Biochemist: A tyrosine on the target has several binder side chains gathered around it in the starting model. The target is the type I-E CRISPR-associated protein Cse2/CasB from Gammaproteobacteria, and the design is a 79-residue minibinder.

Target sequence: MYQQIYQAYCRLPKGDQADLKRCNLSKLADSSAYFRVLKFSGTNDNKQTQRILYLMVAIDLTQEEDGSSVAIALLKAGVNENQIQQIIRSGDNGIEYLKRQLVRCKNIQLKSLGKLAQYWGENTRRQLLKEYILADQD

Starting binder: GLTAEDIEELIFLAGAMEDRKREIARKRELYPARRARRRRRLSRRRAAELDAKDAQSILDDEQEYPLTRKEFLAVLAKA

Predicted structure:
Amino acid sequence: MYQQIYQAYCRLPKGDQADLKRCNLSKLADSSAYFRVLKFSGTNDNKQTQRILYLMVAIDLTQEEDGSSVAIALLKAGVNENQIQQIIRSGDNGIEYLKRQLVRCKNIQLKSLGKLAQYWGENTRRQLLKEYILADQD
Amino acid sequence: GLTAEDIEELIFLAGAMEDRKREIARKRELYPARRARRRRRLSRRRAAELDAKDAQSILDDEQEYPLTRKEFLAVLAKA
């Protein structure tokens, strides 16, 4: 699913990509650019697809093996634990706070971001914090 | 047999399924009280608009749960 959405996003005209960059999640769901992503990717109009597209827009993603998980990329970008806790405590709405931090990150594994977006919930947020803490060597 | 990676994926997806079930239950529990409060405090039009958004949020989770369950079963069937 997220691989097909990513390919569709990358094929969009630059104007559509720019429009998505300016969208919050609710505006994205009603945009022509999003509907073109559905058409090109063959995916359904649902919250999973919307969250996946929202998180990937204007983010430095890679499909290569050397890419970082979302947790590791956040750590490398200097995102601190208080900012991670803000994302977690915000529940479902924390996805917009996560997006603000992801724009600072480099070389994020598409699979890691895609799964996190597709299954955004309490357990996935817990796993994000756990991985971040265990990777922090202090 | 299941690889360690398959087992990790099943645990991850089971957690995602639990998350959706929990949210559905929580939203359904809170909905009547929120609806009653809105009808006392807001215009009829504004209250109905917010009630509809909450109802749609429940439906979205109800639609997402079986998609996640389908993926869980697909991983299990590979083994």
């Amino acid at each position: 699913m997220y691989q097909q959405i990513y390919q569709a996003y990358c094929r969009l005209p630059k104007g559509d990509q720019a429009d998505l960059k300016r969208c919050n999640l609710s505006k994205l769901a009603d945009s022509s650019a999003y509907f073109r992503v559905l058409k090109f990717s063959g995916t359904n109009d649902n919250k999973q697809t919307q969250r996946i597209l929202y998180l990937m827009v204007a983010i430095d993603l890679t499909q290569e093996e050397d890419g970082s998980s979302v947790a590791i990329a956040l750590l490398k970008a200097g995102v601190n634990e208080n900012q991670i806790q803000q994302i977690i405590r915000s529940g479902d709405n924390g996805i917009e706070y996560l997006k603000r931090q992801l724009v600072r990150c480099k070389n994020i594994q598409l699979k890691s971001l895609g799964k996190l977006a597709q299954y955004w919930g309490e357990n996935t947020r817990r796993q994000l914090l756990k991985e971040y803490i265990l990777a922090d060597q202090d | 047999g299941l690889t360690a990676e398959d087992i990790e994926e099943l645990i991850f997806l089971a957690g995602a399924m639990e998350d959706r079930k929990r949210e559905i239950a929580r939203k359904r529990e809170l909905y009547p009280a929120r609806r009653a409060r809105r009808r006392r405090r807001l215009s009829r039009r504004r209250a109905a608009e917010l009630d509809a958004k909450d109802a749609q949020s429940i439906l979205d989770d109800e639609q997402e749960y079986p998609l996640t369950r389908k993926e869980f079963l697909a991983v299990l069937a590979k083994a």

How do the two fit together?

Structural biologist: That tyrosine is the target's Y119. The binder's F12, L13 and A16 lie against it from helix 1, as does T68 from helix 2, with salt bridges around this patch. All structures and binding outcomes here are computational estimates, not measurements. Each candidate is compared with the parent sequence, meaning the best design up to that point.

Biochemist: What does the swap A25E do in helix 1?

Structural biologist: It is predicted to strengthen binding, and it enters the parent sequence. Neither alanine nor glutamate makes a lasting contact with the target here, so the contacts do not explain the gain.

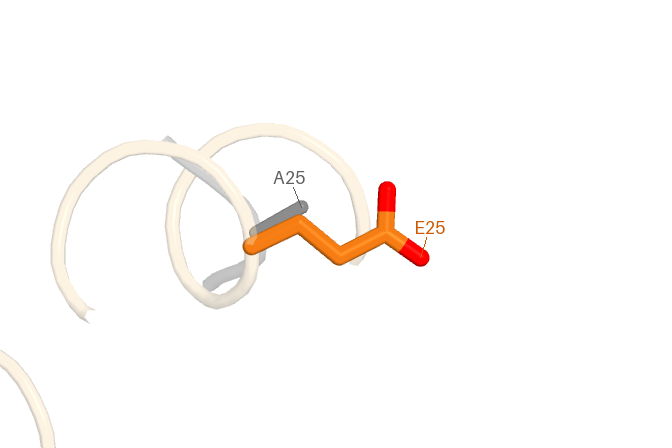
A25E, with the old side chain gray and the new one orange; target residues are blue in close-ups, but none is near enough to appear here. In every panel, a dashed line is a polar contact in that particular model; a bond that most other predictions lack is treated as absent in the text.

Biochemist: And E29A, a turn further along?

Structural biologist: Predicted affinity increases, so E29A is kept alongside A25E. This position also stays clear of the target before and after the swap, leaving the cause open.

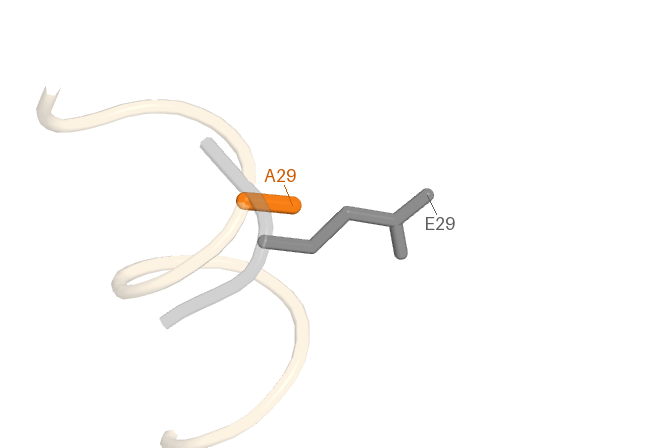
E29A, with no target residue close enough to draw.

Biochemist: What about an aromatic ring in helix 1, with R22Y?

Structural biologist: That is expected to hurt badly, and the arginine stays. The binder's R22 forms a salt bridge with the target's E122, which tyrosine only grazes. On binder helix 2, D60 also loses its bridge to target K47, and L67 comes away from target N46. A neutral ring probably cannot replace the charge pairing.

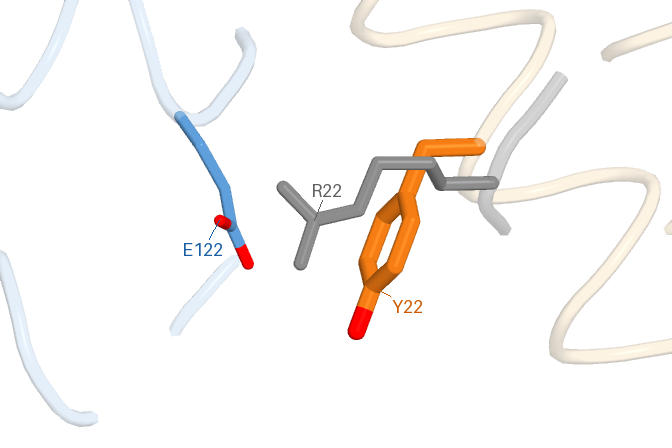
R22Y beside the target's E122.

Biochemist: How does D19H fare on the same helix?

Structural biologist: Predicted affinity decreases sharply, so it is dropped. The binder's D19 nestles against target G121, E122 and N123, hydrogen bonding to the backbone of the latter two. With histidine, the binder cannot be placed reliably. I would infer that a bulky ring suits those backbone groups less than a compact carboxylate does.

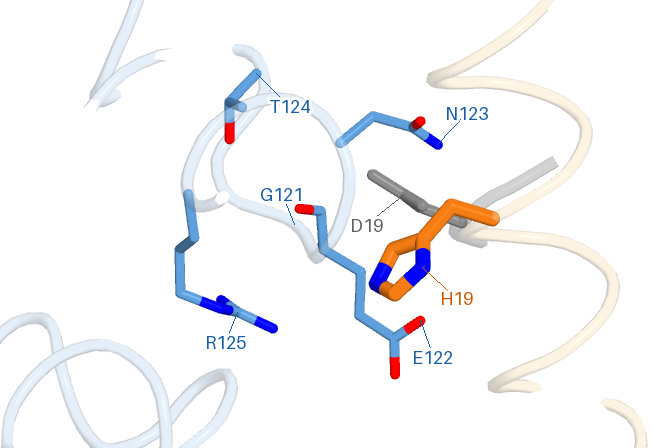
D19H laid onto the parent's pose, near target G121, E122 and N123.

Biochemist: The binder's E23 sits near the target's D92, acid beside acid. What happens with E23K?

Structural biologist: It is predicted to weaken binding greatly and is not kept. The lysine does turn that like-charge pair into a salt bridge, but the binder shifts. Its R20 loses both a bridge to target D92 and a hydrogen bond to the backbone of target W120, and its L67 leaves target N46. The new pairing seems to cost more than it brings.

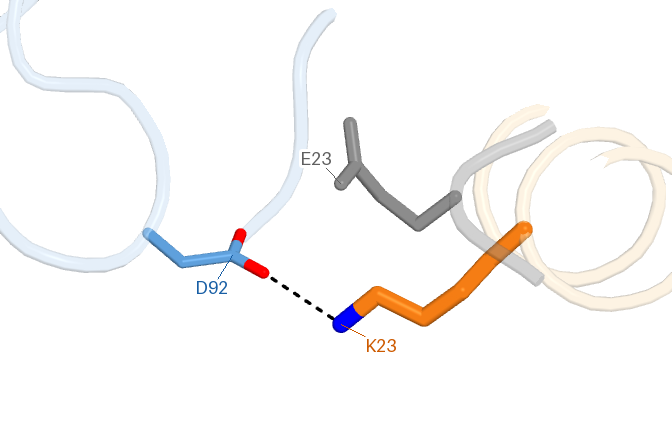
E23K beside the target's D92.

Biochemist: And D19E, which keeps the charge and adds a methylene?

Structural biologist: This candidate is expected to reduce affinity severely, so aspartate remains. No dependable arrangement emerges in which to check the backbone bonds to target E122 and N123. Taken with histidine, it suggests that this spot needs aspartate's short reach and that charge alone is insufficient.

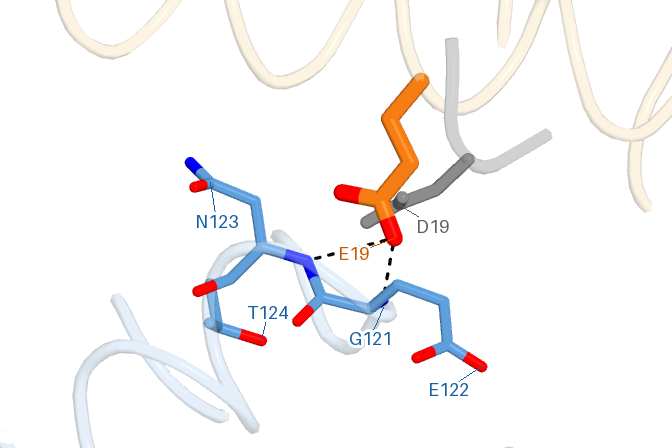
D19E with target G121, E122, N123 and T124.

Biochemist: What about shortening an acid in helix 2, with E71D?

Structural biologist: That is expected to enhance affinity, and it joins A25E/E29A in the parent sequence. The glutamate hardly reaches into contact with the target's Y119, whereas the aspartate hydrogen bonds to it. The shorter chain may hold its carboxylate in a better position for the tyrosine hydroxyl.

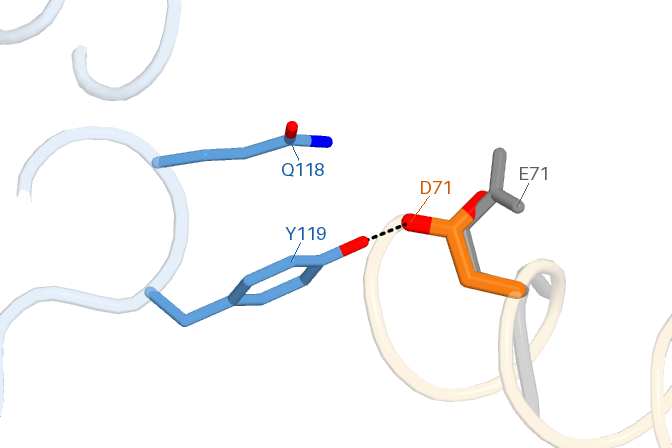
E71D with target Q118 and Y119.

Biochemist: Staying on helix 2, what does E64L do?

Structural biologist: A large decrease in predicted affinity rules it out. The binder's E64 rests against target Q48 and forms a salt bridge with target R51. Leucine keeps the packing but cannot make the bridge, and binder L67 and T68 lose their contacts with that same glutamine. The charge pair may steady this whole stretch of helix.

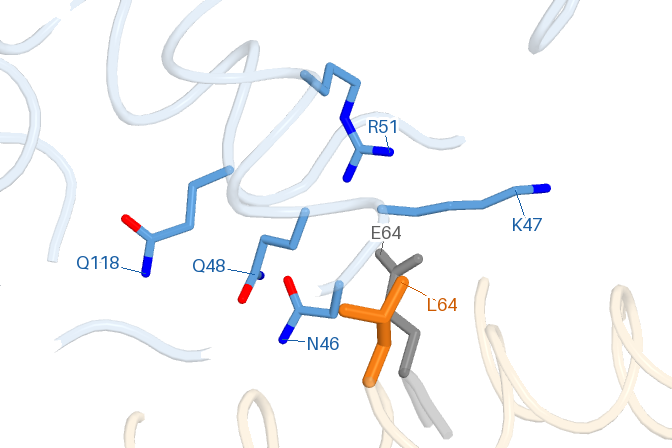
E64L among target residues including K47, Q48 and R51.

Biochemist: R20K trades one base for another in helix 1. What follows?

Structural biologist: It is predicted to weaken binding, so arginine is retained. Lysine loses the bridge to target D92 and the bond to the backbone of target W120, and sits near the target's positive R51. The binder's K27 pairs with D92 instead, apparently without making up the loss. Arginine's broad guanidinium group is probably better able to serve two partners.

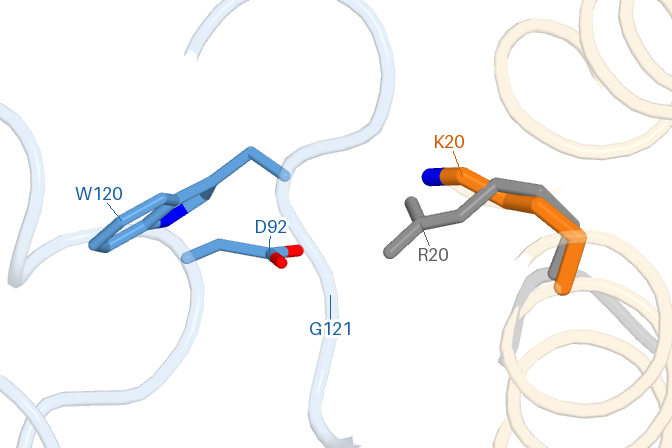
R20K with target D92, W120 and G121.

Biochemist: How about a small polar residue at binder position 64, E64N?

Structural biologist: It is expected to hurt greatly and is set aside. The binder's placement is too uncertain to describe new contacts. Asparagine is shorter than glutamate and uncharged, so loss of the bridge to target R51 is a plausible cause.

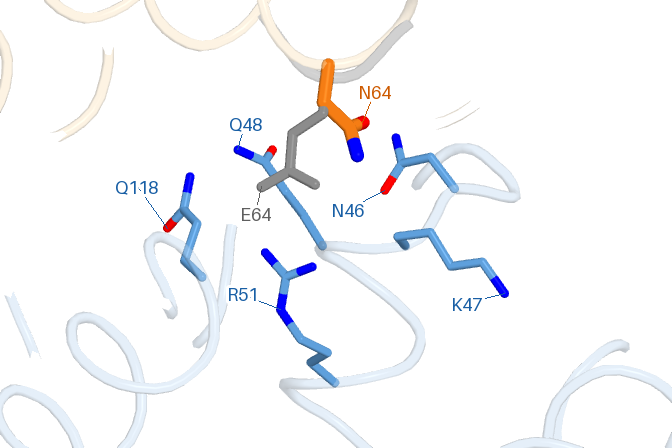
E64N laid onto the parent's pose, near target K47, Q48 and R51.

Biochemist: What does a larger side chain in helix 2 do, as in T68Y?

Structural biologist: Predicted affinity decreases, and threonine stays. The binder's T68 hydrogen bonds to target Q48 and lies against target Y119. Tyrosine touches both and bonds instead to the target's R51 and Q118 backbone. Meanwhile binder F12 loses contact with target T124, and binder E64 moves its packing from target Q48 to K47. The ring may win its own contacts by disturbing the fit elsewhere.

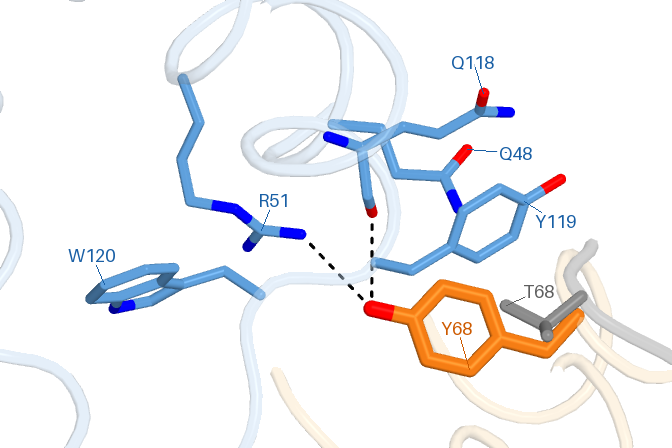
T68Y among target residues including Q48, R51, Q118 and Y119.

Biochemist: And a smaller one in helix 1, L13A?

Structural biologist: That swap is expected to reduce affinity and is not adopted. Alanine still touches target Y119, though presumably with less nonpolar surface than leucine. The binder's E9 turns from target K115 to Y119, its E8 takes over the bridge to K115, and its D60 loses the bridge to target K47. The cost could lie in thinner packing or in that reshuffling.

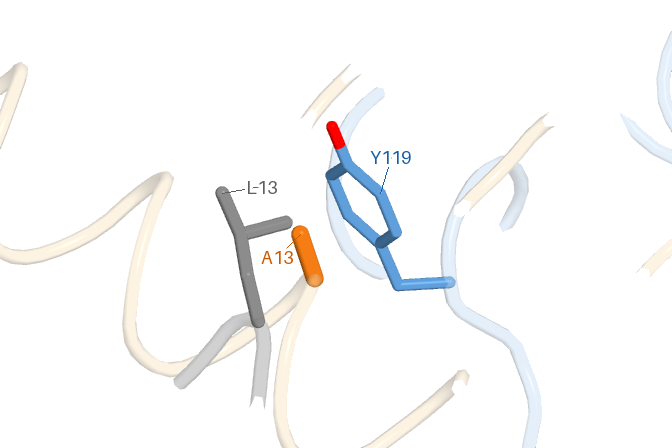
L13A beside the target's Y119.

Biochemist: How does the candidate with R20Y compare?

Structural biologist: It is predicted to weaken binding drastically, leaving the parent sequence as it is. No trustworthy bound position is found. Tyrosine cannot reproduce arginine's salt bridge to target D92, and its rigid ring may be hard to fit beside the loop carrying target W120.

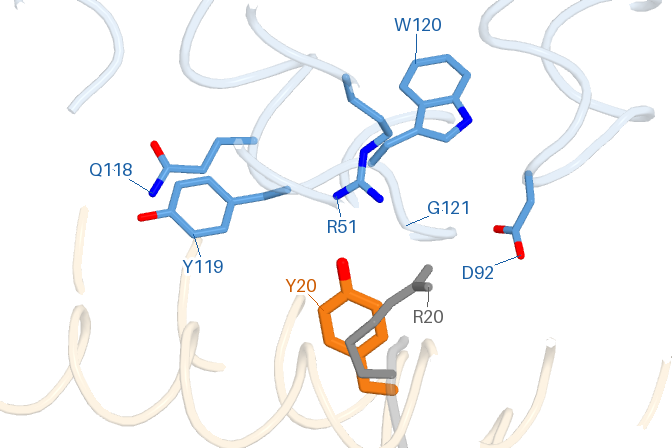
R20Y among target residues including R51, D92 and W120.

Biochemist: E64Q keeps glutamate's shape without its charge. What is the result?

Structural biologist: Predicted affinity decreases steeply, so it is rejected. Glutamine still lies against target Q48, but the bridge to target R51 is gone. So are the bridges from binder R20 to target D92 and binder D60 to target K47, along with binder L67's packing against Q48. With size nearly matched, this points to the negative charge as the important feature.

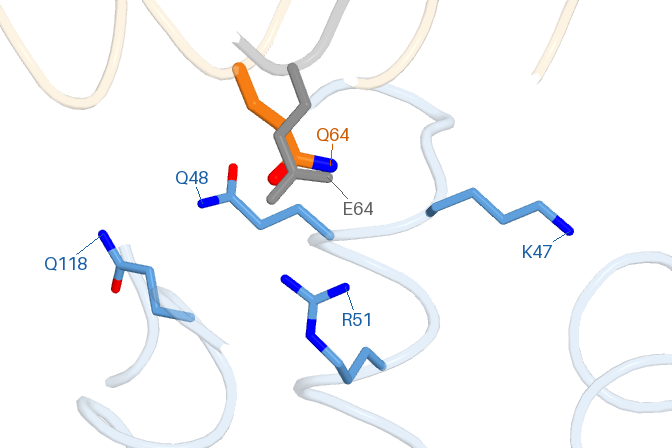
E64Q with target K47, Q48, R51 and Q118.

Biochemist: What does adding a hydroxyl in helix 1 do, with F12Y?

Structural biologist: Predicted affinity is essentially unchanged, and the parent sequence keeps phenylalanine. Either ring sits against the target's K115, Y119 and T124. The aromatic surface appears to do the work, with the hydroxyl simply tolerated.

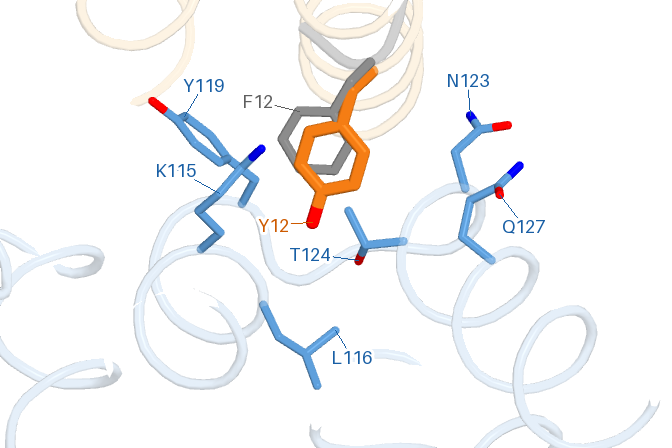
F12Y among target residues including K115, Y119 and T124.

Biochemist: And the charge reversal E64K?

Structural biologist: It is expected to reduce affinity heavily and goes no further. The model offers no reliable placement, but lysine would bring a positive charge to where glutamate pairs with target R51. Leucine, asparagine, glutamine and lysine all lack the carboxylate, which is the simplest reading of their shared outcome.

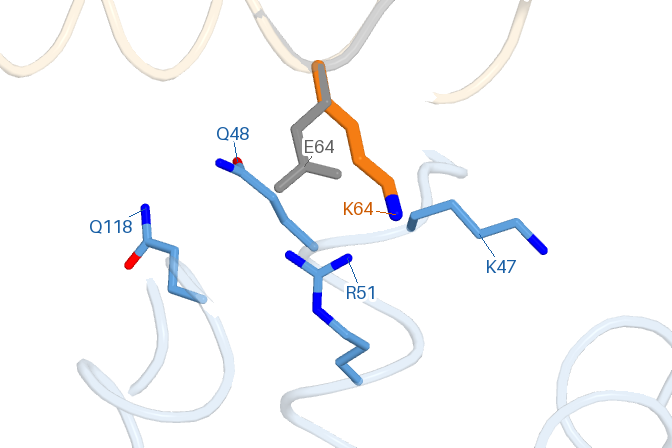
E64K laid onto the parent's pose, with target K47, Q48, R51 and Q118.

Biochemist: What about R26E, in helix 1?

Structural biologist: That is expected to hurt, so arginine stays. Neither side chain holds a stable contact with the target. The binder's K27 gains a bridge to target D92, but the contacts give no clear reason for the decline.

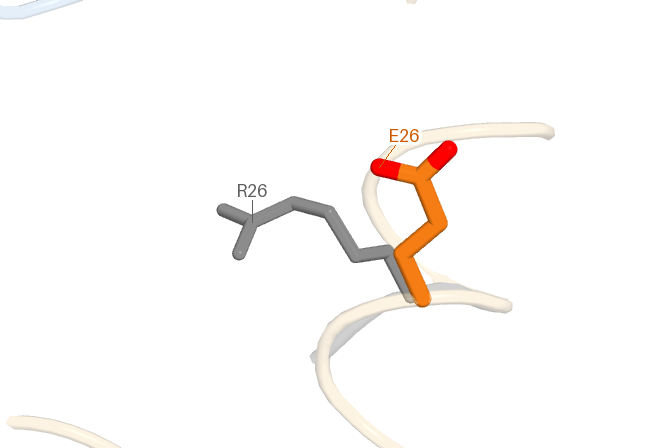
R26E, with no target residue within drawing range.

Biochemist: How does a short amide do at binder position 20, with R20N?

Structural biologist: Predicted affinity decreases, and the swap is discarded. Asparagine makes no persistent target contact, giving up arginine's links to target D92 and W120. Binder K27 bridges to D92 and binder D71 bonds to target Q118, which may soften the loss. As with lysine and tyrosine, it seems to lack arginine's combination of reach, charge and hydrogen bond donors.

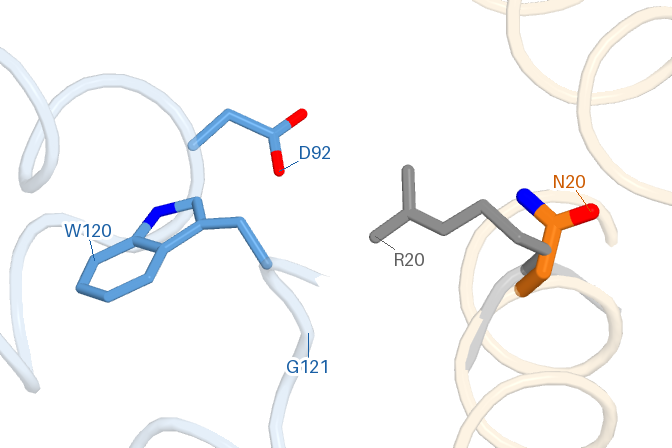
R20N with target D92, W120 and G121.

Biochemist: What does D60V do in helix 2?

Structural biologist: It is predicted to weaken binding substantially, so aspartate is kept. The binder's D60 both touches target K47 and forms a salt bridge with it. Valine preserves only the packing, which suggests that the charge supplies most of this position's value.

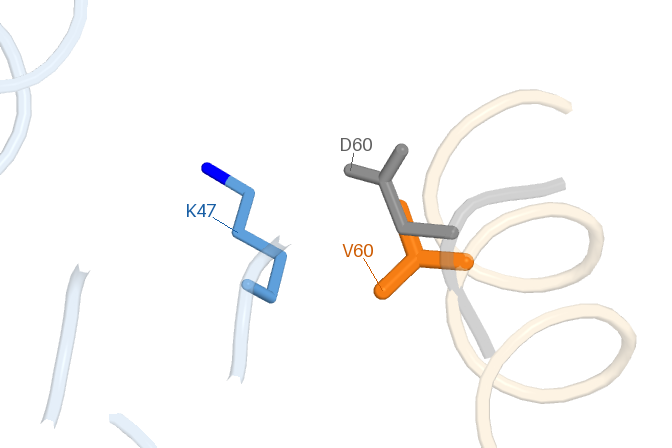
D60V beside the target's K47.

Biochemist: Which design comes out best overall?

Structural biologist: A25E/E29A/E71D, whose predicted affinity is far higher than the starting binder's and whose interface is modelled with confidence.

Final binder: GLTAEDIEELIFLAGAMEDRKREIERKRALYPARRARRRRRLSRRRAAELDAKDAQSILDDEQEYPLTRKDFLAVLAKA

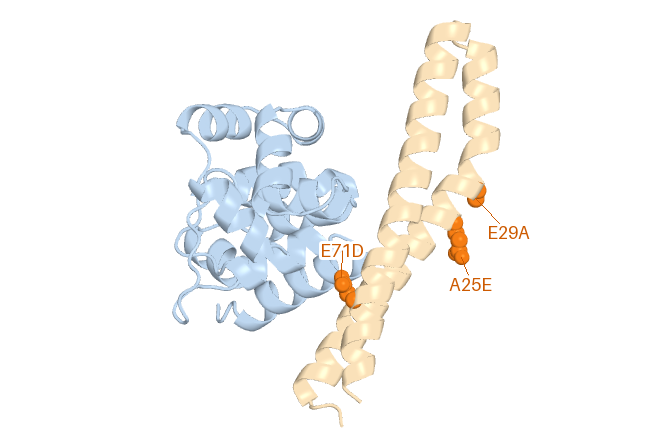
The whole final complex, with the target pale blue, the binder pale orange and the side chains of A25E/E29A/E71D as orange spheres.

Biochemist: So what does this target want from a binder?

Structural biologist: The predictions favor a snug patch around target Y119: an aromatic ring at binder position 12, leucine over alanine at 13, threonine over tyrosine at 68, and a hydrogen-bonding aspartate at 71. They favor aspartate specifically at binder position 19, against the backbone of target E122 and N123. Around these, they favor binder arginines at 20 and 22 for target D92 and E122, and binder acids at 60 and 64 for target K47 and R51. Away from the interface they prefer the binder's E25, R26 and A29, for reasons the contacts do not reveal.

They argue against removing those paired charges, enlarging binder positions 19 or 68, or placing lysine at 23. Even a conservative swap can be expected to hurt, and a new contact should be weighed against the ones it displaces.